The target is a bacterial DUF4031 domain-containing protein, or possibly one domain of it. The site combines an arginine-rich helix, which also exposes hydrophobic side chains, with neighbouring strands and loops.

Target sequence: MPVYVDKPIYEFKGMIMCHMIADTLEELHEMADKIGMKREWFQKNASFPHYDIPKMRREKAVKLGAIEVNRRELVYKMREIREKGNA

Starting minibinder, 94 residues: QNFLNAFEDESSPNAKEIKSLIKELRAFAAARKAAGEDESPKEMLAAAKDAMFGVQLMLEIAEEGDVSKKMKKFVKKLAKDIQKKIDRLEKMLQ

The two are predicted to dock like this:
Amino acid sequence: MPVYVDKPIYEFKGMIMCHMIADTLEELHEMADKIGMKREWFQKNASFPHYDIPKMRREKAVKLGAIEVNRRELVYKMREIREKGNA
Amino acid sequence: QNFLNAFEDESSPNAKEIKSLIKELRAFAAARKAAGEDESPKEMLAAAKDAMFGVQLMLEIAEEGDVSKKMKKFVKKLAKDIQKKIDRLEKMLQ
Repeated sequence: MPVYVDKPIYEFKGMIMCHMIADTLEELHEMADKIGMKREWFQKNASFPHYDIPKMRREKAVKLGAIEVNRRELVYKMREIREKGNA
Repeated sequence: QNFLNAFEDESSPNAKEIKSLIKELRAFAAARKAAGEDESPKEMLAAAKDAMFGVQLMLEIAEEGDVSKKMKKFVKKLAKDIQKKIDRLEKMLQ
């Protein structure tokens, strides 16, 4: 089931971060658990629910099947998911 | 809103997409305000970063072309203003 990560381009607390989203919250949290991300990194109140994940956890997610996307692809995927009612 | 009226004649696909993204950004900001949420500096920073992510896409689209210089200038100013807010909030939280 698809999980998506963008490029690690922004800094937060000394780490280079990216966004991680998924088609459903269940898939999102399942991948988060697999890559060792705690719920404190889940941004449930953002315009689209996502995890902020550091570069090393991103690499693990990609090895586990997460799809790499650019910024435009991520925003358009968010719209798709939102229109389906899953976000 | 007055922004969307100012650019209503601009009809290229890239201009329409930038308008759509601005509409989404404003709808989210309005929803937060209508909810009456107290915003700590930490919450304000998260919202500003969320807004900046969307504005950075607008910049990418504007640089592809087929948008007016006026619209490109507007998006650049919006990005600059949000970055200043992020910088201020990050200093407060250090």

Every structure and change in binding described here is computed, not measured. Each candidate is made from the parent, the best design so far, and compared with it. Residues belong to the binder unless marked as the target's.

What happens with E17D, Q56L and L57F?

Prediction: The candidate is expected to be a much weaker binder. In the parent, E17 forms a salt bridge with target R79, Q56 hydrogen-bonds to target R71, and L57 rests against target R71, R72 and V75. The candidate has no reliable pose, so the shorter acid, lost amide and bulkier ring are all suspects.

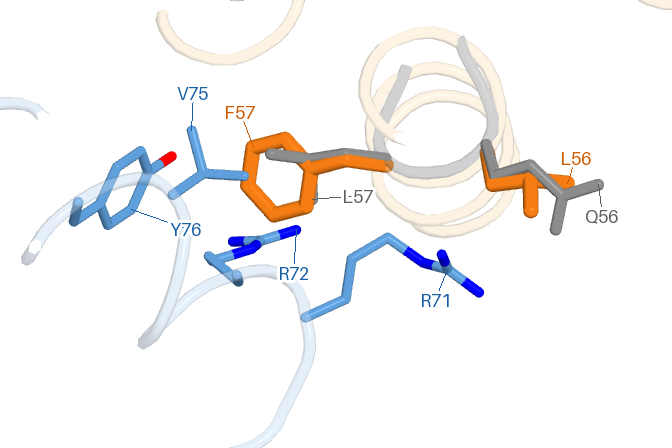
L57F and Q56L overlaid on the parent's pose near target R71, R72, V75 and Y76, with old side chains gray, new ones orange and target residues blue. Only one of the repeated predictions is pictured each time, with dashes for its possible hydrogen bonds; the text counts only contacts that most of the models share.

How do R32H and D50A fare?

Prediction: Predicted affinity falls sharply, and the binder's placement becomes uncertain. R32 only grazes target N45, whereas D50, on helix 3, hydrogen-bonds to target loop residue S47, including its backbone. Alanine's side chain cannot do this, a plausible cause.

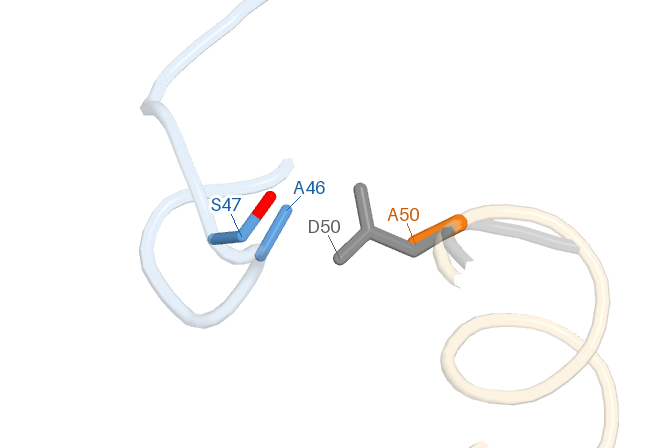
D50A on the parent's pose, beside target A46 and S47.

What about E24D with F53L?

Prediction: The pair is expected to reduce affinity. E24 pairs with target R79, while F53 nestles among target H19, R71, L74 and V75. Both replacements are smaller and may fall short of these partners, though no dependable pose shows it.

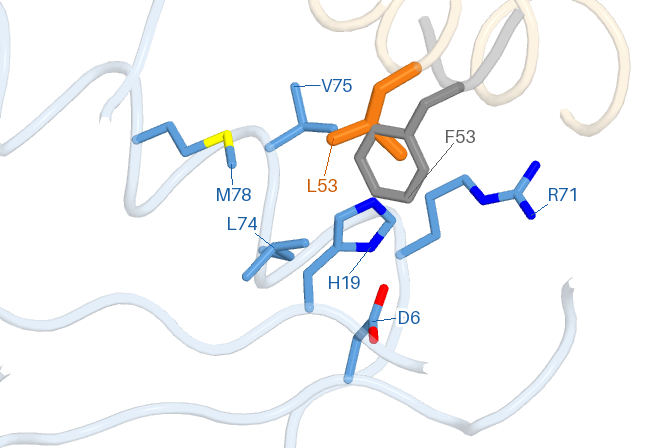
F53L among target H19, R71, L74 and V75.

What follows from E17D and L57W?

Prediction: The modelled interface deteriorates badly, leaving no clear binding arrangement. Aspartate may not reach target R79, and tryptophan may be too large for leucine's place on the target helix.

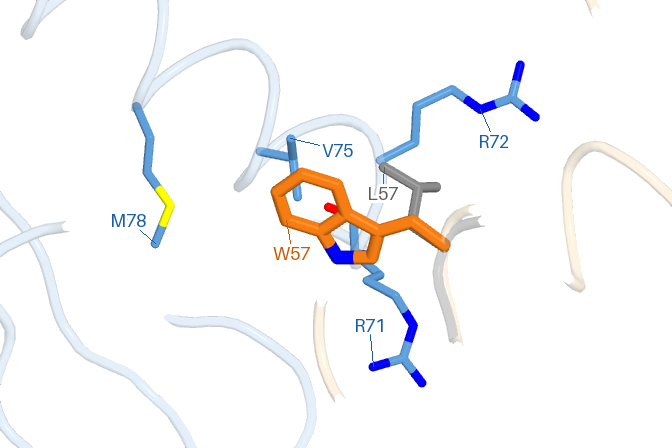
L57W on the parent's pose, near target R71, R72 and V75.

How does Q56L combine with I61Y?

Prediction: The combination is predicted to be very harmful. Leucine cannot keep Q56's hydrogen bond to target R71, and tyrosine adds bulk where I61 just brushes target R72 and Y76. The candidate cannot be placed reliably, and neither effect is isolated.

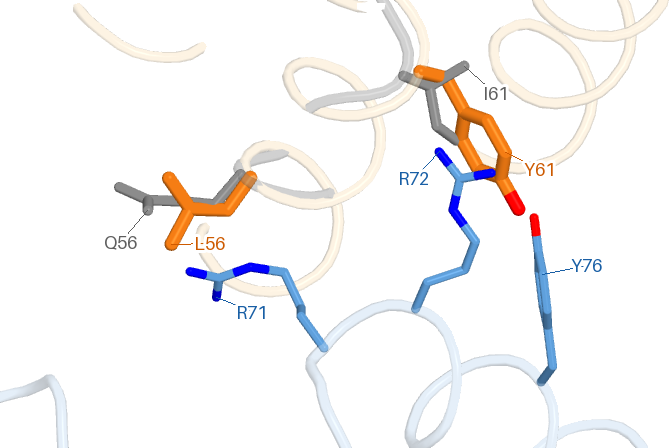
I61Y and Q56L on the parent's pose, facing target R71, R72 and Y76.

What do D50W and E64Y do?

Prediction: They are expected to reduce affinity greatly. Aromatic rings replace the acids that hydrogen-bond to target S47 and pair with target R72, respectively. Losing these polar links could explain why no settled pose emerges.

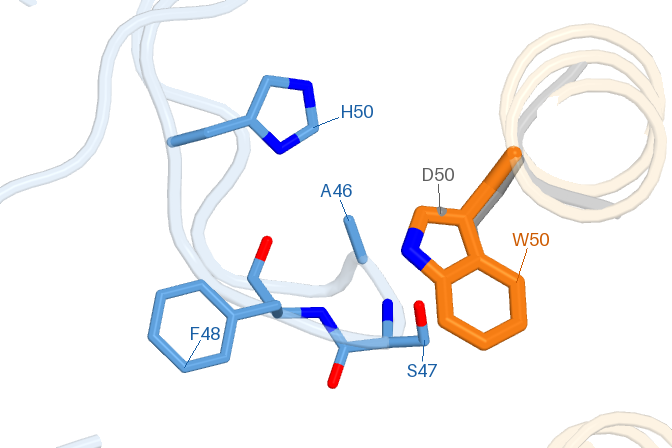
D50W on the parent's pose, by target A46, S47, F48 and H50.

And K49P with E90M?

Prediction: A far weaker binder is expected, with its position in doubt. K49 only skims target F12, and E90, on helix 4, has no steady target contact. Proline lacks the backbone hydrogen that helices rely on, so it may distort helix 3, which carries most of the interface.

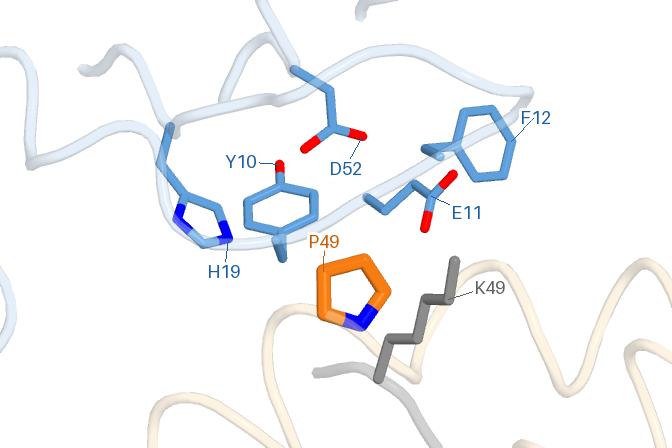
K49P on the parent's pose, near target Y10, E11 and F12.

What comes of S20Q, A35K and A46Y?

Prediction: Predicted affinity rises, and this candidate becomes the parent. Where alanine made no steady contact, Y46 lies against target Q43 and A46 and hydrogen-bonds to target H50. Position 20 still grazes target R79, and position 35 stays out of contact. The tyrosine's reach is the likeliest explanation, though it is not tested alone.

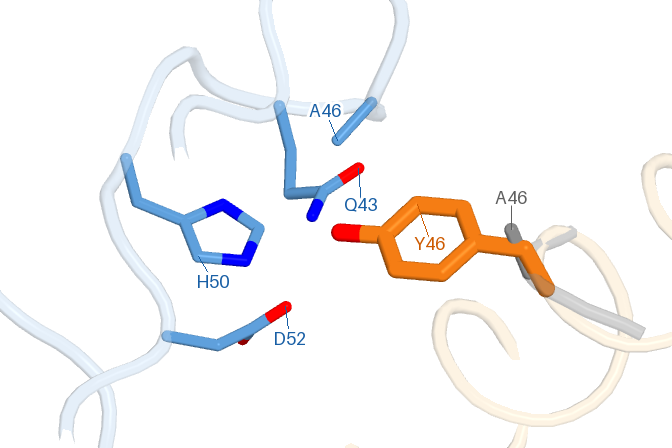
A46Y beside target Q43, A46, H50 and D52.

What is the effect of P41L and R88E?

Prediction: The modelled interface deteriorates severely, and no trustworthy pose remains. Neither parent residue steadily touches the target, so contacts do not explain this. The binder's own fold may be affected.

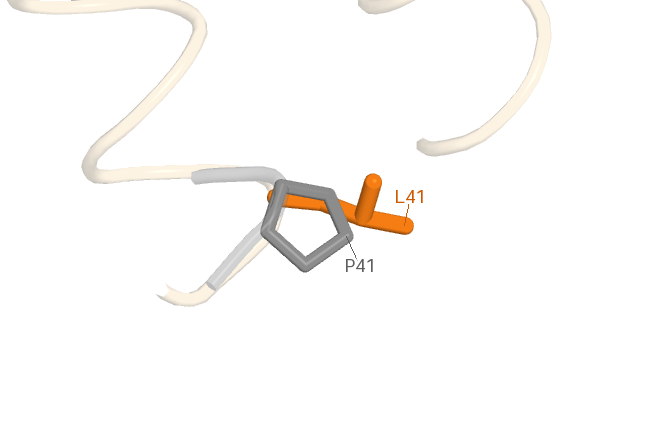
P41L on the parent's pose, with no target residue close enough to draw.

How do K49M and G54R fare?

Prediction: This candidate is expected to be a much stronger binder and is carried forward. Neither position had a steady target contact. Now M49 lies against target Y10 and F12, aromatic strand residues that suit a flexible hydrophobic chain, and R54 hydrogen-bonds to target S47. I61 also settles against target R72. Either mutation, or both, may be responsible.

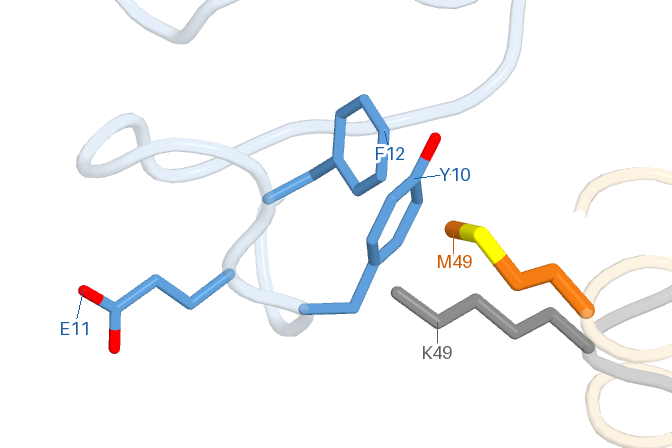
K49M beside target Y10, E11 and F12.

What happens with Q20A, Y46F and L57P?

Prediction: Predicted affinity falls steeply. Position 20 remains marginal. Y46, which in this parent meets target F12 and Q43, keeps only the former as phenylalanine. P57 retains leucine's partners, but E60 loses its salt bridge to target R71, perhaps because proline bends helix 3. New packing of F53 against target M78 and R54 against target S47 does not compensate.

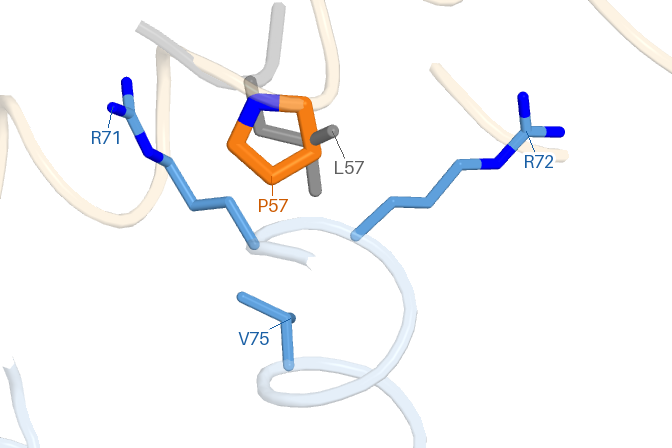
L57P against target R71, R72 and V75.

What about L21R and F53Q?

Prediction: Together they are predicted to be highly harmful, and the pose is unresolved. L21 lightly touches target V75 and R79, so arginine there could meet a like charge. Glutamine puts a polar group where F53's ring meets a partly hydrophobic patch.

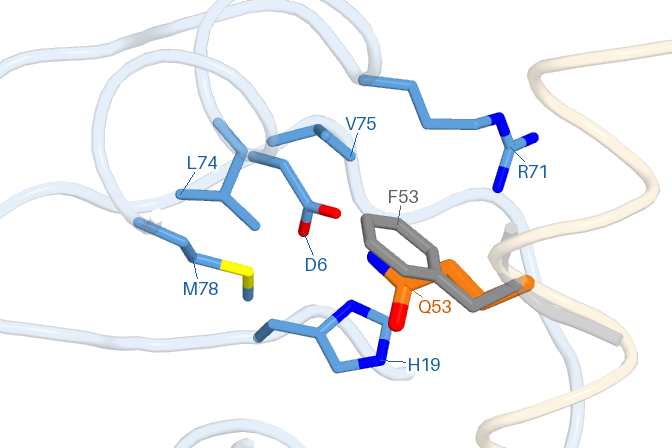
F53Q on the parent's pose, among target H19, R71, L74 and V75.

Where do N14E, E17Y and L57D lead?

Prediction: The result is expected to be a much weaker binder, without a credible pose. N14 has no steady target contact. Tyrosine cannot keep E17's salt bridge to target R79, and aspartate probably suits target V75 poorly compared with leucine.

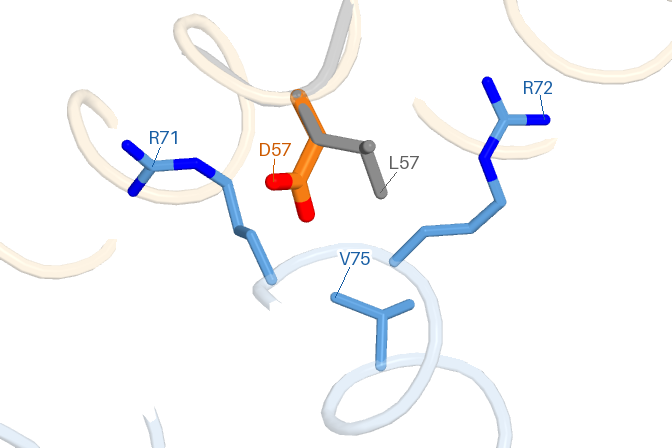
L57D on the parent's pose, near target R71, R72 and V75.

How does Y46L combine with E64D?

Prediction: Predicted affinity falls. Whereas Y46 rests on target F12 and Q43, L46 only brushes the latter. D64 keeps the salt bridge to target R72. Lost packing is the visible difference, but the shorter acid could also matter by shifting how the binder sits.

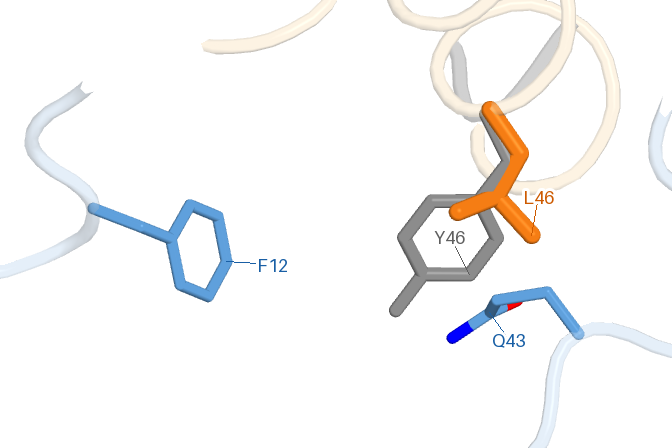
Y46L near target F12 and Q43.

What do R54H and L57K do?

Prediction: The modelled interface deteriorates greatly, and placement is unreliable. Histidine may not reach target S47 as R54 does, while lysine replaces leucine's packing with a positive charge beside target R71 and R72, which probably repel it.

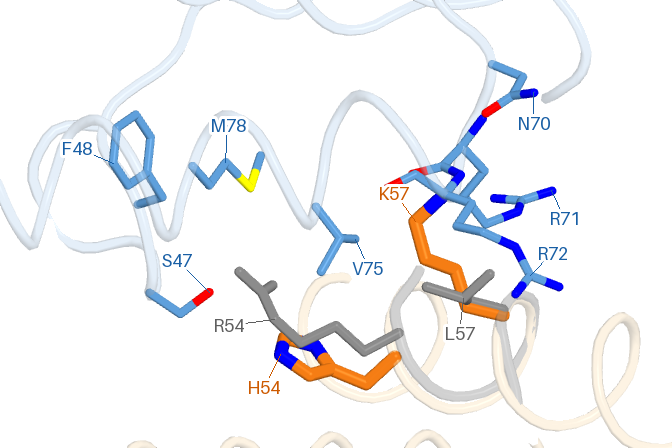
L57K and R54H on the parent's pose, with target S47, R71, R72 and V75.

And L57D with E64W?

Prediction: These are expected to reduce affinity substantially, with no firm pose. Tryptophan cannot form E64's salt bridge to target R72. Although target arginines flank position 57, leucine probably uses their nonpolar stems, which aspartate would cover poorly.

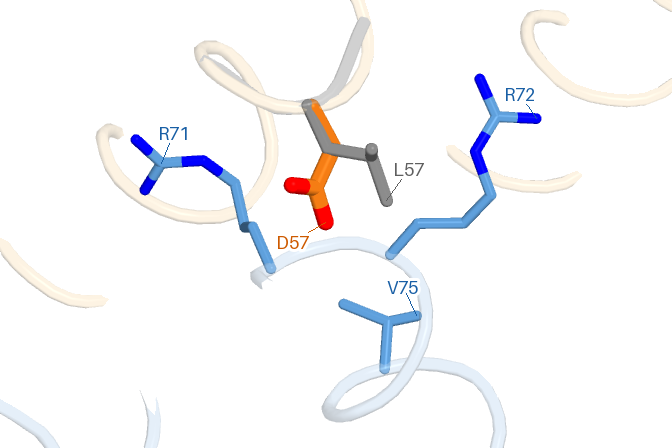
L57D on the parent's pose, facing target R71, R72 and V75.

What comes of A31K and Y46L?

Prediction: The modelled interface improves, making this the new parent. Here L46 keeps tyrosine's packing against target F12 and Q43, and D50 gains packing against target S47. Position 31 has no steady target contact before or after. Since Y46L fares worse alongside E64D, the accompanying mutation seems to matter, and leucine alone cannot be credited.

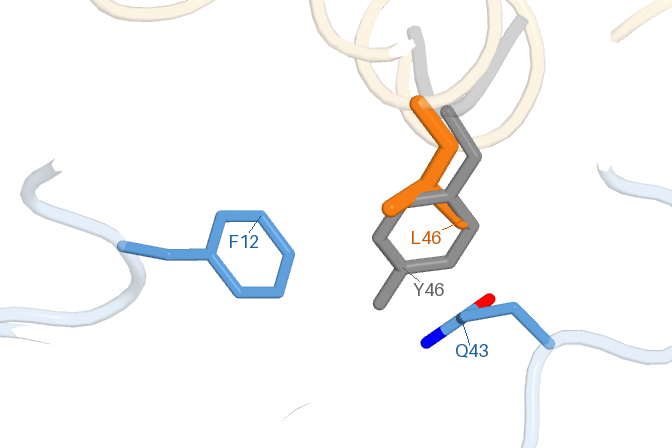
Y46L beside target F12 and Q43.

What is the effect of Q20M, D50H and F53W?

Prediction: Predicted affinity falls a long way, and the binder adopts a different pose. Position 20 moves from the edge of target R79 to target S47 and R82. W53 hydrogen-bonds to target D6 and H19 and finds new packing, but loses F53's hold on target R71 and V75. Binder H50 gives up D50's hydrogen bonds to target S47. The new contacts apparently cannot replace the old.

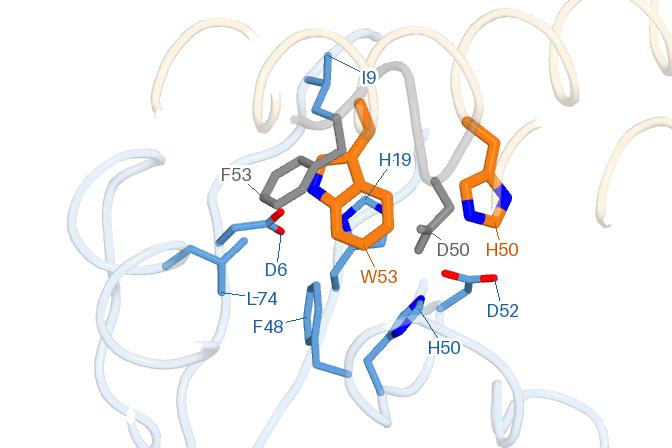
F53W and D50H among target D6, I9, H19, F48, H50 and L74.

How do L21D and F28I fare?

Prediction: The pair is predicted to be very harmful. D21 turns a glancing contact into a salt bridge with target R79, and E17, D50 and R54 gain contacts with target Y76, A46 and V75, respectively. I28 keeps F28's contact with target S47 but loses target A46. These contacts hardly explain so large a drop; the mutations may weaken the binder's own hydrophobic packing.

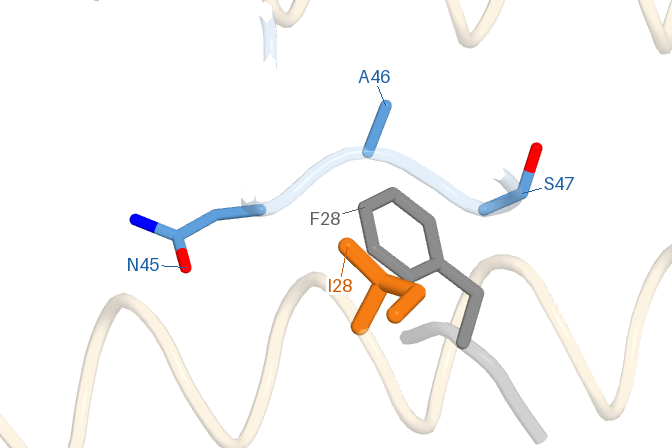
F28I beside target N45, A46 and S47.

The best design overall is the candidate that adds A31K and Y46L. Relative to the start it carries S20Q, A31K, A35K, A46L, K49M and G54R, and it is expected to be a much stronger binder, with a confidently modelled interface.

Final sequence: QNFLNAFEDESSPNAKEIKQLIKELRAFAAKRKAKGEDESPKEMLLAAMDAMFRVQLMLEIAEEGDVSKKMKKFVKKLAKDIQKKIDRLEKMLQ

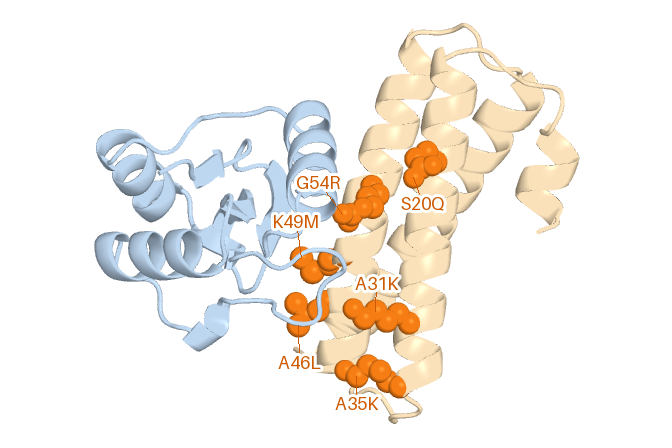
The whole final complex, with the target pale blue, the binder pale orange and side chains that differ from the start as orange spheres.

Against this target, the predictions favor an intact helix 3 with a hydrophobic centre: phenylalanine at 53 against target H19, R71, L74 and V75, leucine at 57 against target R71, R72 and V75, and isoleucine at 61 beside target R72. Around it they favor glutamates, with E17 and E24 pairing with target R79, E60 with target R71, and E64 with target R72. D50 and R54 supply hydrogen bonds to target S47, while the nonpolar M49 and L46 extend the interface over target Y10, F12 and Q43.

The predictions disfavor proline within helix 3, charged or aromatic residues at 57, replacing D50 or F53, and shortening or removing those glutamates. They also argue for keeping L21, F28 and Q56, and for care even away from the interface. Every candidate combines mutations, so these preferences for single positions remain inferences.